# A Minibinder for a Micromonospora NTF2 Family Protein

Our target was a nuclear transport factor 2 (NTF2) family protein from Micromonospora, or possibly one domain of it.

Target sequence: MSCPRRHDGSQAATEVGEDVLVAVEGVMQDQQRPPLAHVAQVREERHTMTATQAAPAIIRRYFGLAGQPDSEDYFGLFAEDAVVEDESTEYRGIEAIRRWRRAVPLVSYEITDIEETPAGTIVTATITGDFPGSPFAGLRYRFGDYDESAIRALRIAP

We began with this 63-residue minibinder: MARRSGRRRRLLRLSDELMKALERLKERLKNGEFGWLSEEERERLWSLIGYIQYITWRKVKAA

Predicted structure:
Amino acid sequence: MSCPRRHDGSQAATEVGEDVLVAVEGVMQDQQRPPLAHVAQVREERHTMTATQAAPAIIRRYFGLAGQPDSEDYFGLFAEDAVVEDESTEYRGIEAIRRWRRAVPLVSYEITDIEETPAGTIVTATITGDFPGSPFAGLRYRFGDYDESAIRALRIAP
Amino acid sequence: MARRSGRRRRLLRLSDELMKALERLKERLKNGEFGWLSEEERERLWSLIGYIQYITWRKVKAA
């Protein structure tokens, strides 16, 4: 590999493929195996209620704004030094978060689950958009550091 | 202002080929070709395929 492995259009496709592989590798490493007993216990019967209605206000605001284009209110949700991780890539600080946001196409969000954990709030969403696999269910938004005023850490992965 | 780019056209073609391959893999899952996987494992694979399709689409749109 003495030369760059870059060719005109092949270089662009290689970069996309590498980015996808990095994102997938991060997801695989981050998925810890739950005990099988919990899997057998998972139910979504009517007695479990509509849990998505209990989301903290700032998180509900997040998804209300995220489904809309260009919004200063959206960026106002983040602390100045907040970190967003998406596709296994970190965007640190509001300037980086703005650049990241501009690269995210408009999609619709439907919250399908909310889980409170010691590490934060995990929201599961279904993403609908103009892509072949739409709708895509099971994208998780891990709000790892937030309060009523601001989000400081958000990690987006399945 | 920008004219068509041969590089962008090639990227779109390769992305389309990837998307078709992922759709075929989803059909193989629905047809039971991975019966040696557990139900949970097949659900995870289905979800991962969907994620790959979503993030690939995002990258192509950004290019």
């Amino acid at each position: 590999m003495s030369c760059p492995r870059r060719h005109d259009g092949s270089q662009a496709a290689t970069e996309v493929g590498e980015d996808v592989l990095v994102a997938v590798e991060g997801v695989m490493q981050d998925q810890q195996r739950p005990p099988l007993a919990h899997v057998a216990q998972v139910r979504e019967e009517r007695h479990t209620m509509t849990a998505t209605q209990a989301a903290p206000a700032i998180i509900r605001r997040y998804f209300g704004l995220a489904g809309q284009p260009d919004s200063e209110d959206y960026f106002g949700l983040f602390a100045e030094d907040a970190v967003v991780e998406d596709e296994s890539t970190e965007y640190r600080g509001i300037e980086a978060i703005r650049r990241w946001r501009r690269a995210v196409p408009l999609v619709s969000y439907e919250i399908t689950d909310i889980e409170e954990t010691p590490a934060g709030t995990i929201v599961t969403a279904t993403i609908t958009g103009d892509f072949p696999g739409s709708p895509f269910a099971g994208l998780r938004y891990r709000f790892g550091d937030y309060d009523e005023s601001a989000i400081r850490a958000l990690r987006i992965a399945p | 202002m920008a004219r068509r780019s041969g590089r962008r056209r090639r990227l779109l073609r390769l992305s389309d080929e990837l998307m078709k391959a992922l759709e075929r893999l989803k059909e193989r899952l629905k047809n039971g070709e991975f019966g040696w996987l557990s139900e949970e494992e097949r659900e995870r694979l289905w979800s991962l395929i969907g994620y790959i399709q979503y993030i690939t689409w995002r990258k192509v749109k950004a290019a």

The site on the target combined a greasy helical face, including Val20 and Val27, with Phe131, Phe136 and nearby loops. Beside these lay the acidic Asp86 and Glu87. The binder met this surface mainly with its second helix.

Every structure and outcome here was a model's prediction, plausible at best and never measured. We compared each candidate with the template, meaning the best design up to that point.

## R58P + K59N

Modeling suggested that, upon R58P + K59N, the binder lost much of its affinity. On the second helix, Arg58 had formed salt bridges with the target's Asp86 and Glu87, and Lys59 with its Asp19 and Glu87. The candidate could no longer be placed reliably. Both positive charges were gone, and proline may also have disrupted the helix. We kept the starting design.

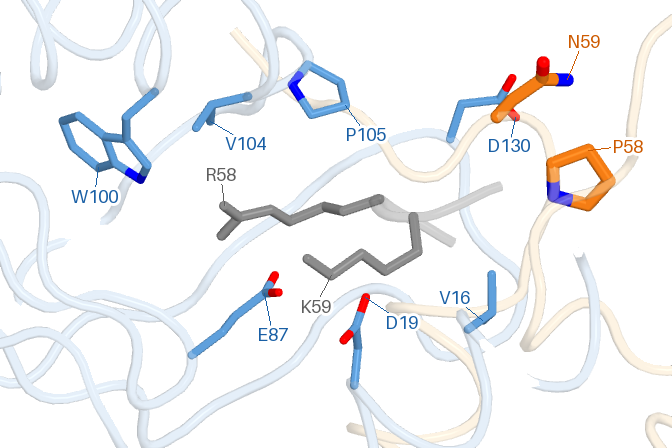
R58P + K59N near target Asp19, Glu87 and Pro105, with old side chains gray, new ones orange and target residues blue. Each close-up shows one of several predicted models, with close polar atoms joined by dashes; a bond that most other predictions lack is treated as absent in the text.

## R7N + I52Q

In the calculations, R7N + I52Q appeared neutral. The first helix's Arg7 had rested on target Asp8 and Gly9, and Ile52 on target Val20 and Val24. Neither replacement kept a steady contact, and the binder docked differently, which may have offset the losses. The template stayed.

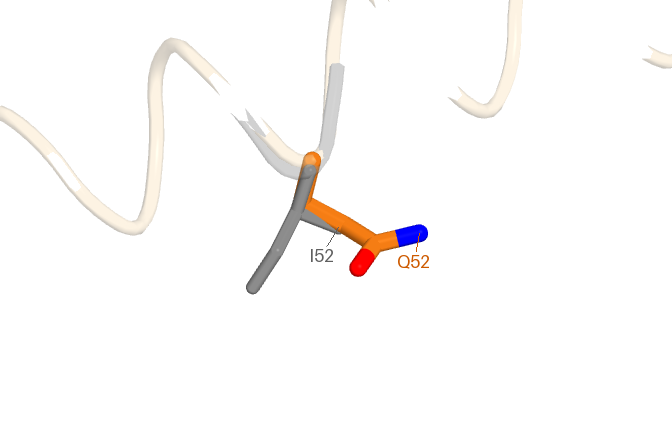
I52Q, with no target residue near enough to draw.

## Q53M + R58Q

With Q53M + R58Q, the binder was expected to bind far less tightly. Gln53 had only grazed target Gly133, whereas Arg58 had engaged the acidic pair, and now no trustworthy pose emerged. Glutamine suits a helix but cannot form a salt bridge, so lost charge was the likelier cause. We discarded both replacements.

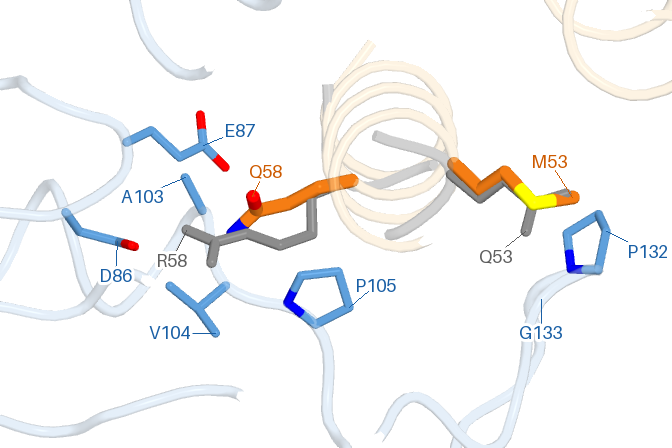
Q53M + R58Q near target Asp86, Glu87 and Gly133.

## L25I + S47I

L25I + S47I probably improved binding greatly, according to the model. Position 25, on the first helix, had no steady target contact before or after. On the second helix, Ser47 had brushed target Phe136 and Ala137, while Ile47 packed against Gly138. Glycine leaves its backbone exposed, so a larger nonpolar neighbor can plausibly cover it, though Ile25 may have helped within the binder. This candidate became the template.

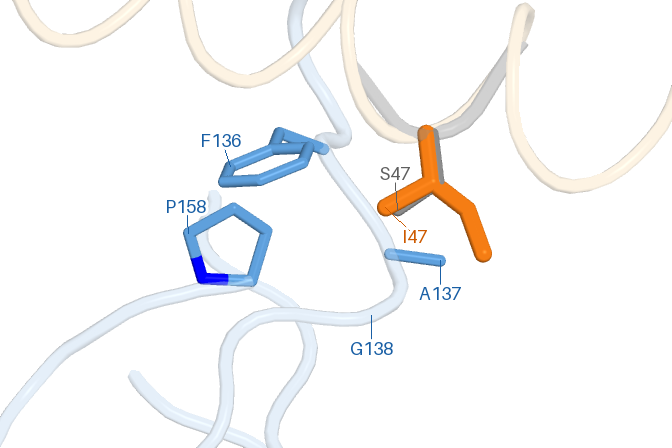
S47I beside target Phe136, Ala137 and Gly138.

## G50L + Q53H

The G50L + Q53H change hurt predicted binding severely. Gly50 had just reached target Phe136, and Leu50 now pressed on both Phe136 and Gly133. His53, like the glutamine before it, only skimmed the neighboring target loop. More contact did not explain a worse result; perhaps leucine crowded a spot where the helix needed to lie close. Neither replacement was kept.

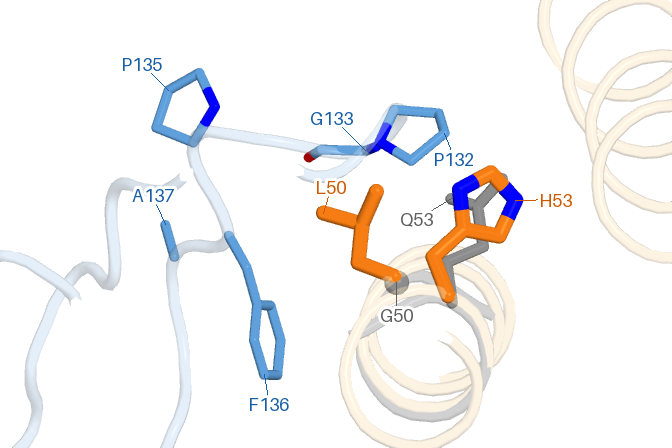
G50L + Q53H near target Pro132, Gly133 and Phe136.

## M19N + K61M

Applied to this template, M19N + K61M was predicted to be beneficial. The binder's position 19, on the first helix, still lay against target Pro132, and position 61, near the end of the second, against Pro105. The unchanged Gln53 now also packed on Pro132. Uncharged methionine may suit a proline ring better than lysine does, but we could not divide the credit. We carried both forward.

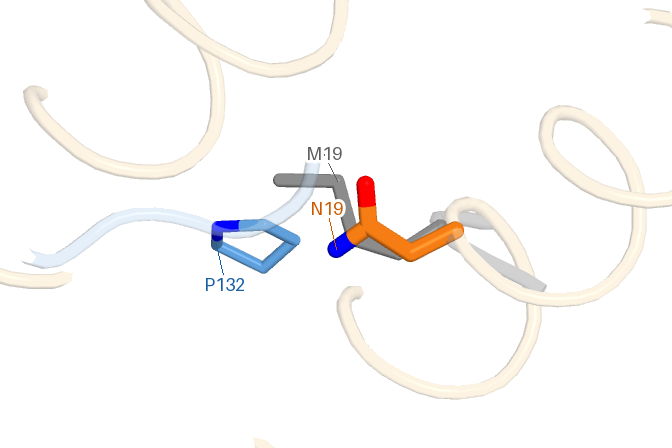
M19N beside target Pro132.

## E17V + R24E

Modeling suggested that the binder retained its affinity upon E17V + R24E. Neither first-helix position touched the target steadily, before or after. The pose shifted, bringing Leu48 onto target Pro158 and taking Arg58 off target Val104, with little net effect. The template stood.

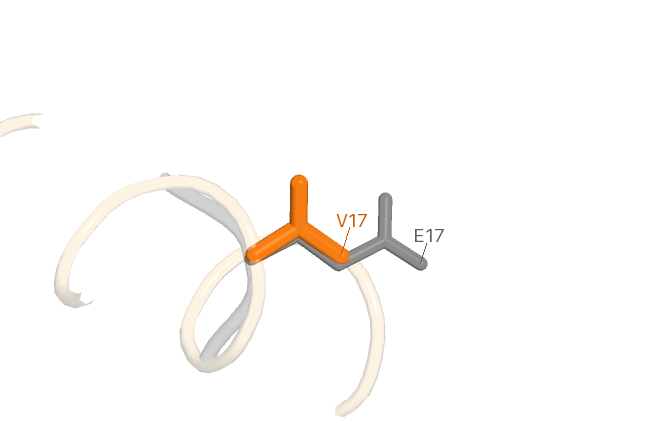
E17V, with no target residue within drawing range.

## A2E + R24E

A2E + R24E appeared neutral for computed binding. Again, both first-helix positions stayed clear of the target, and the pose shifted with the same exchange of contacts. Added negative charge away from the interface seemed to matter little, and we did not adopt it.

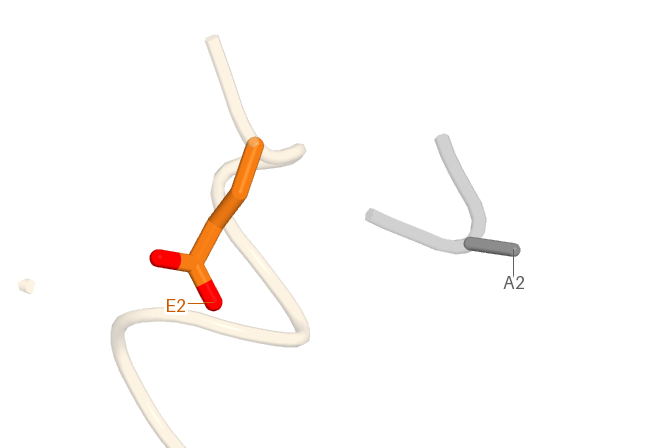
A2E, with no target residue close enough to show.

## I47R + R58Q

With I47R + R58Q, the binder was expected to bind much more weakly. Arg47 still covered target Gly138 but brought positive charge near target Arg140, while the shifted pose relieved a similar repulsion from the binder's Arg44. Gln58 kept only target Pro105, losing Val104 and the salt bridges to Asp86 and Glu87. Either replacement could have hurt, though every candidate lacking Arg58 had now fared badly. We kept the template.

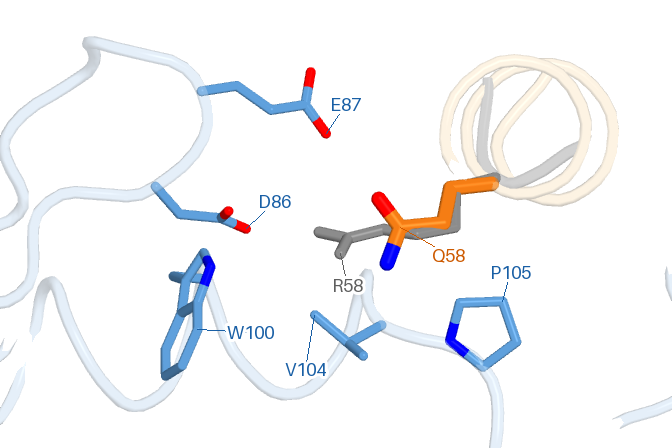
R58Q near target Asp86, Glu87, Val104 and Pro105.

## E23N + L48W

E23N + L48W probably made no difference to modeled binding. Asn23, on the first helix, lost the glutamate's faint touch with target Gly133. Leu48 had packed on target Val27, whereas Trp48 lay on Pro158 in a shifted pose. One nonpolar contact apparently stood in for another, and the template remained.

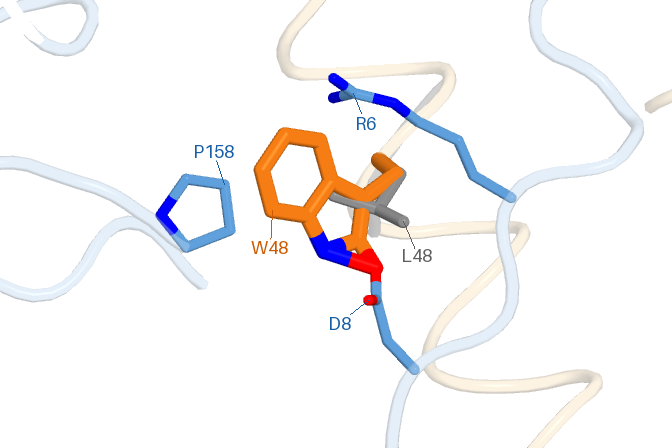
L48W near target Arg6, Asp8 and Pro158.

## L48A + G50S

The L48A + G50S change hurt predicted binding. Ala48 scarcely reached the leucine's former partner, target Val27, while Ser50 sat more firmly on target Phe136 than glycine had. The binder shifted, and Ile47 left target Gly138. Position 48 may need bulk, or position 50 may resent even a small side chain; this pair could not tell us which. We dropped both.

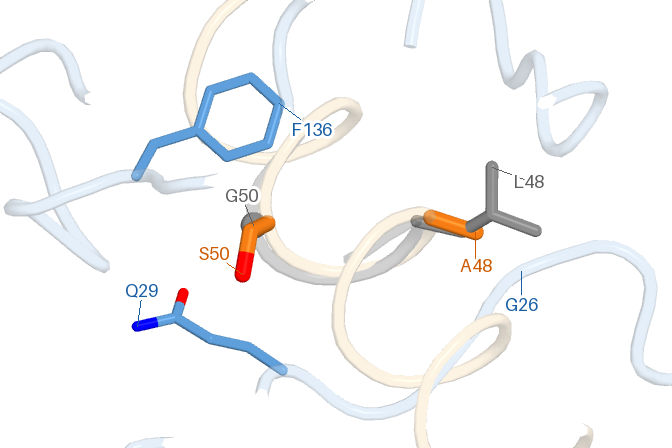
L48A + G50S near target Gly26, Gln29 and Phe136.

## Y54M + W57D

Y54M + W57D was predicted to be highly detrimental. In the second helix, Tyr54 had nestled against target Ile127, Phe131 and Phe136. Trp57 had covered target Pro105, Val107, Asp130 and Phe131, with a hydrogen bond to the Asp130 backbone. The candidate found no dependable pose. Presumably it missed those broad rings, and aspartate would have put negative charge beside Asp130. The template kept its aromatics.

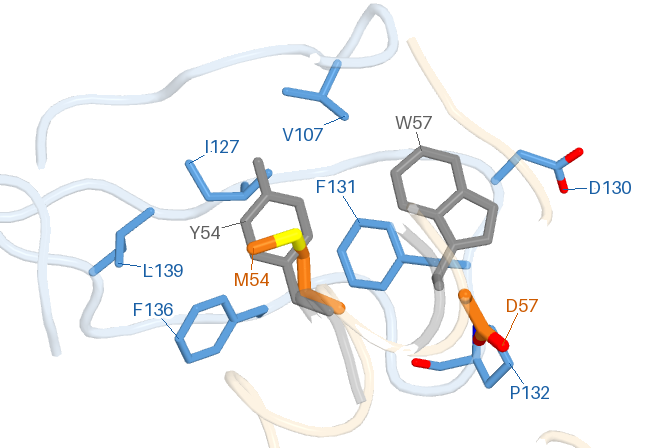
Y54M + W57D near target Ile127, Asp130, Phe131 and Phe136.

## R10Q + L11F

Modeling suggested that affinity held upon R10Q + L11F. Arg10 had brushed target Gly9 and Ser10, and Leu11 had rested on Ala13. Neither replacement made steady contact, so this stretch of the first helix seemed to contribute little. We left the template alone.

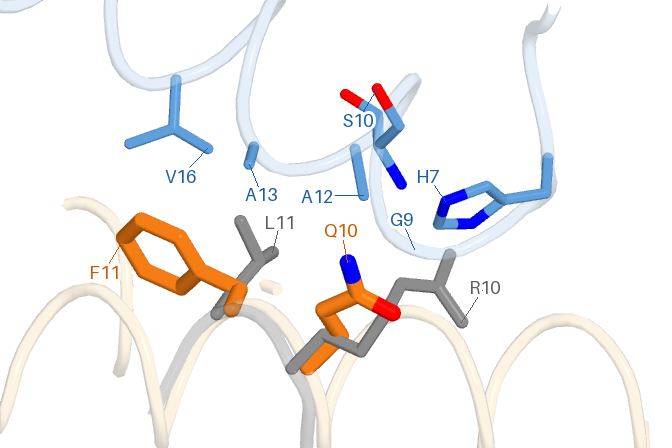
R10Q + L11F near target Gly9, Ser10 and Ala13.

## L48W + I55Y

In the calculations, L48W + I55Y appeared neutral. Trp48 again traded target Val27 for Pro158. Ile55 had touched target Val20 and Glu87; Tyr55 packed on Asp86, Glu87 and Leu139, and hydrogen bonded to Asp86. But the pose shifted and Arg58 lost its salt bridge to Glu87, so gains and losses may have canceled. The template did not change.

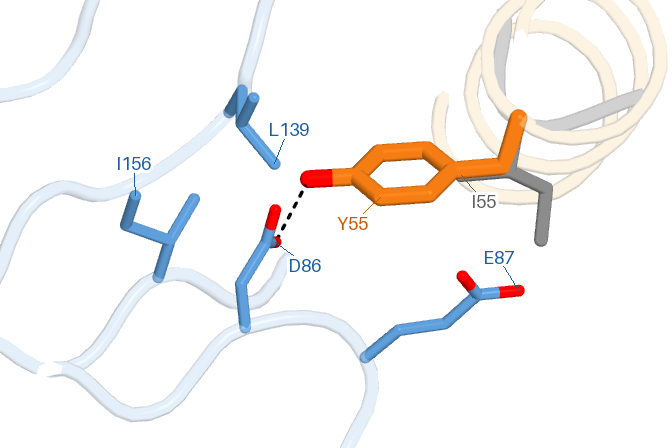
I55Y beside target Asp86, Glu87 and Leu139.

## E41D + Y51L

With E41D + Y51L, the binder was expected to bind less tightly. Position 41, early in the second helix, made no steady contact in either form. Tyr51 had spanned target Val27, Phe136, Leu139 and Pro158. Leu51 reached Ala23 but lost Val27 and Leu139, and Ile47 moved from target Gly138 to Pro158. The smaller side chain probably filled this hydrophobic patch less well. We kept neither replacement.

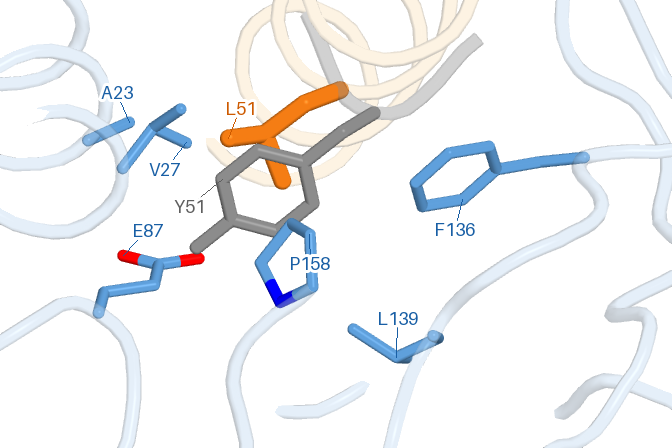
Y51L among target Ala23, Val27, Phe136 and Leu139.

## E43Q + M61I

E43Q + M61I probably left modeled binding unchanged. Gln43, on the second helix, lightly touched target His38, where glutamate had made no steady contact. Ile61 packed on target Pro105 as methionine had, suggesting either nonpolar side chain would serve. A new salt bridge from the binder's Arg7 to target Glu15 brought no clear gain, and the template stayed.

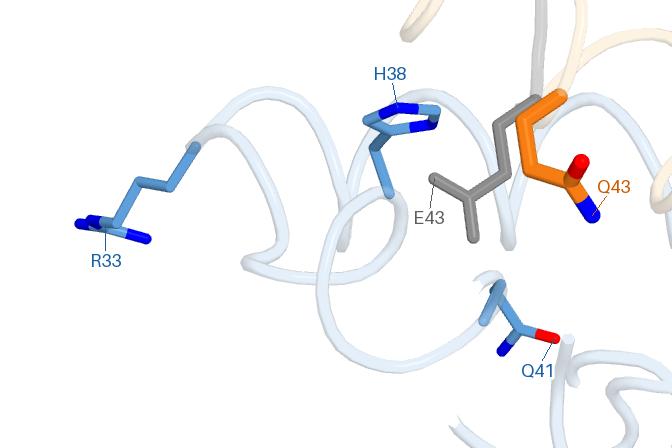
E43Q near target Arg33, His38 and Gln41.

## The resulting design

The best design carried M19N + L25I + S47I + K61M. It was predicted to bind far better than the starting design, with a confidently modeled interface.

Final sequence: MARRSGRRRRLLRLSDELNKALERIKERLKNGEFGWLSEEERERLWILIGYIQYITWRKVMAA

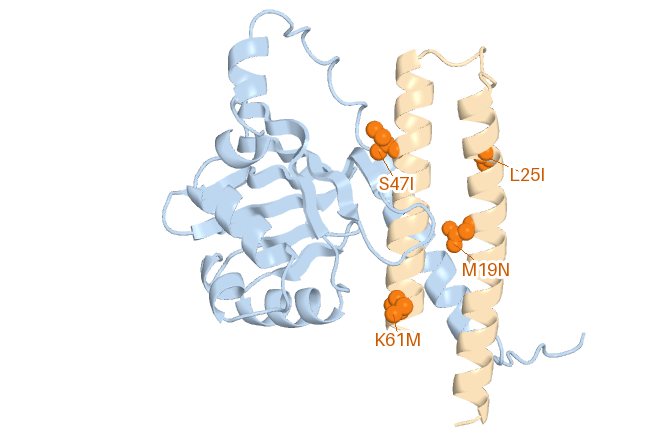
The final complex, with the target pale blue, the binder pale orange and the side chains changed from the start as orange spheres.

## What this target wants

The predictions favored a binder anchored by its second helix. They favored aromatic rings at binder positions 51, 54 and 57, covering the target's hydrophobic surface around Phe131 and Phe136, and arginine at 58 facing target Asp86 and Glu87. Lys59 added a salt bridge to Glu87. Around this core, they favored isoleucine at 47 over target Gly138, a sizable hydrophobic residue at 48, glycine at 50, and methionine or isoleucine at 61 against target Pro105. Positions 52 and 55 and much of the first helix were more forgiving.

Because replacements always came in pairs, these individual roles remained inferences. With that caution, the predictions argued against neutralizing Arg58, giving up the aromatic rings, adding bulk at 50, putting proline in the binding helix, or placing more positive charge near the target's Arg140.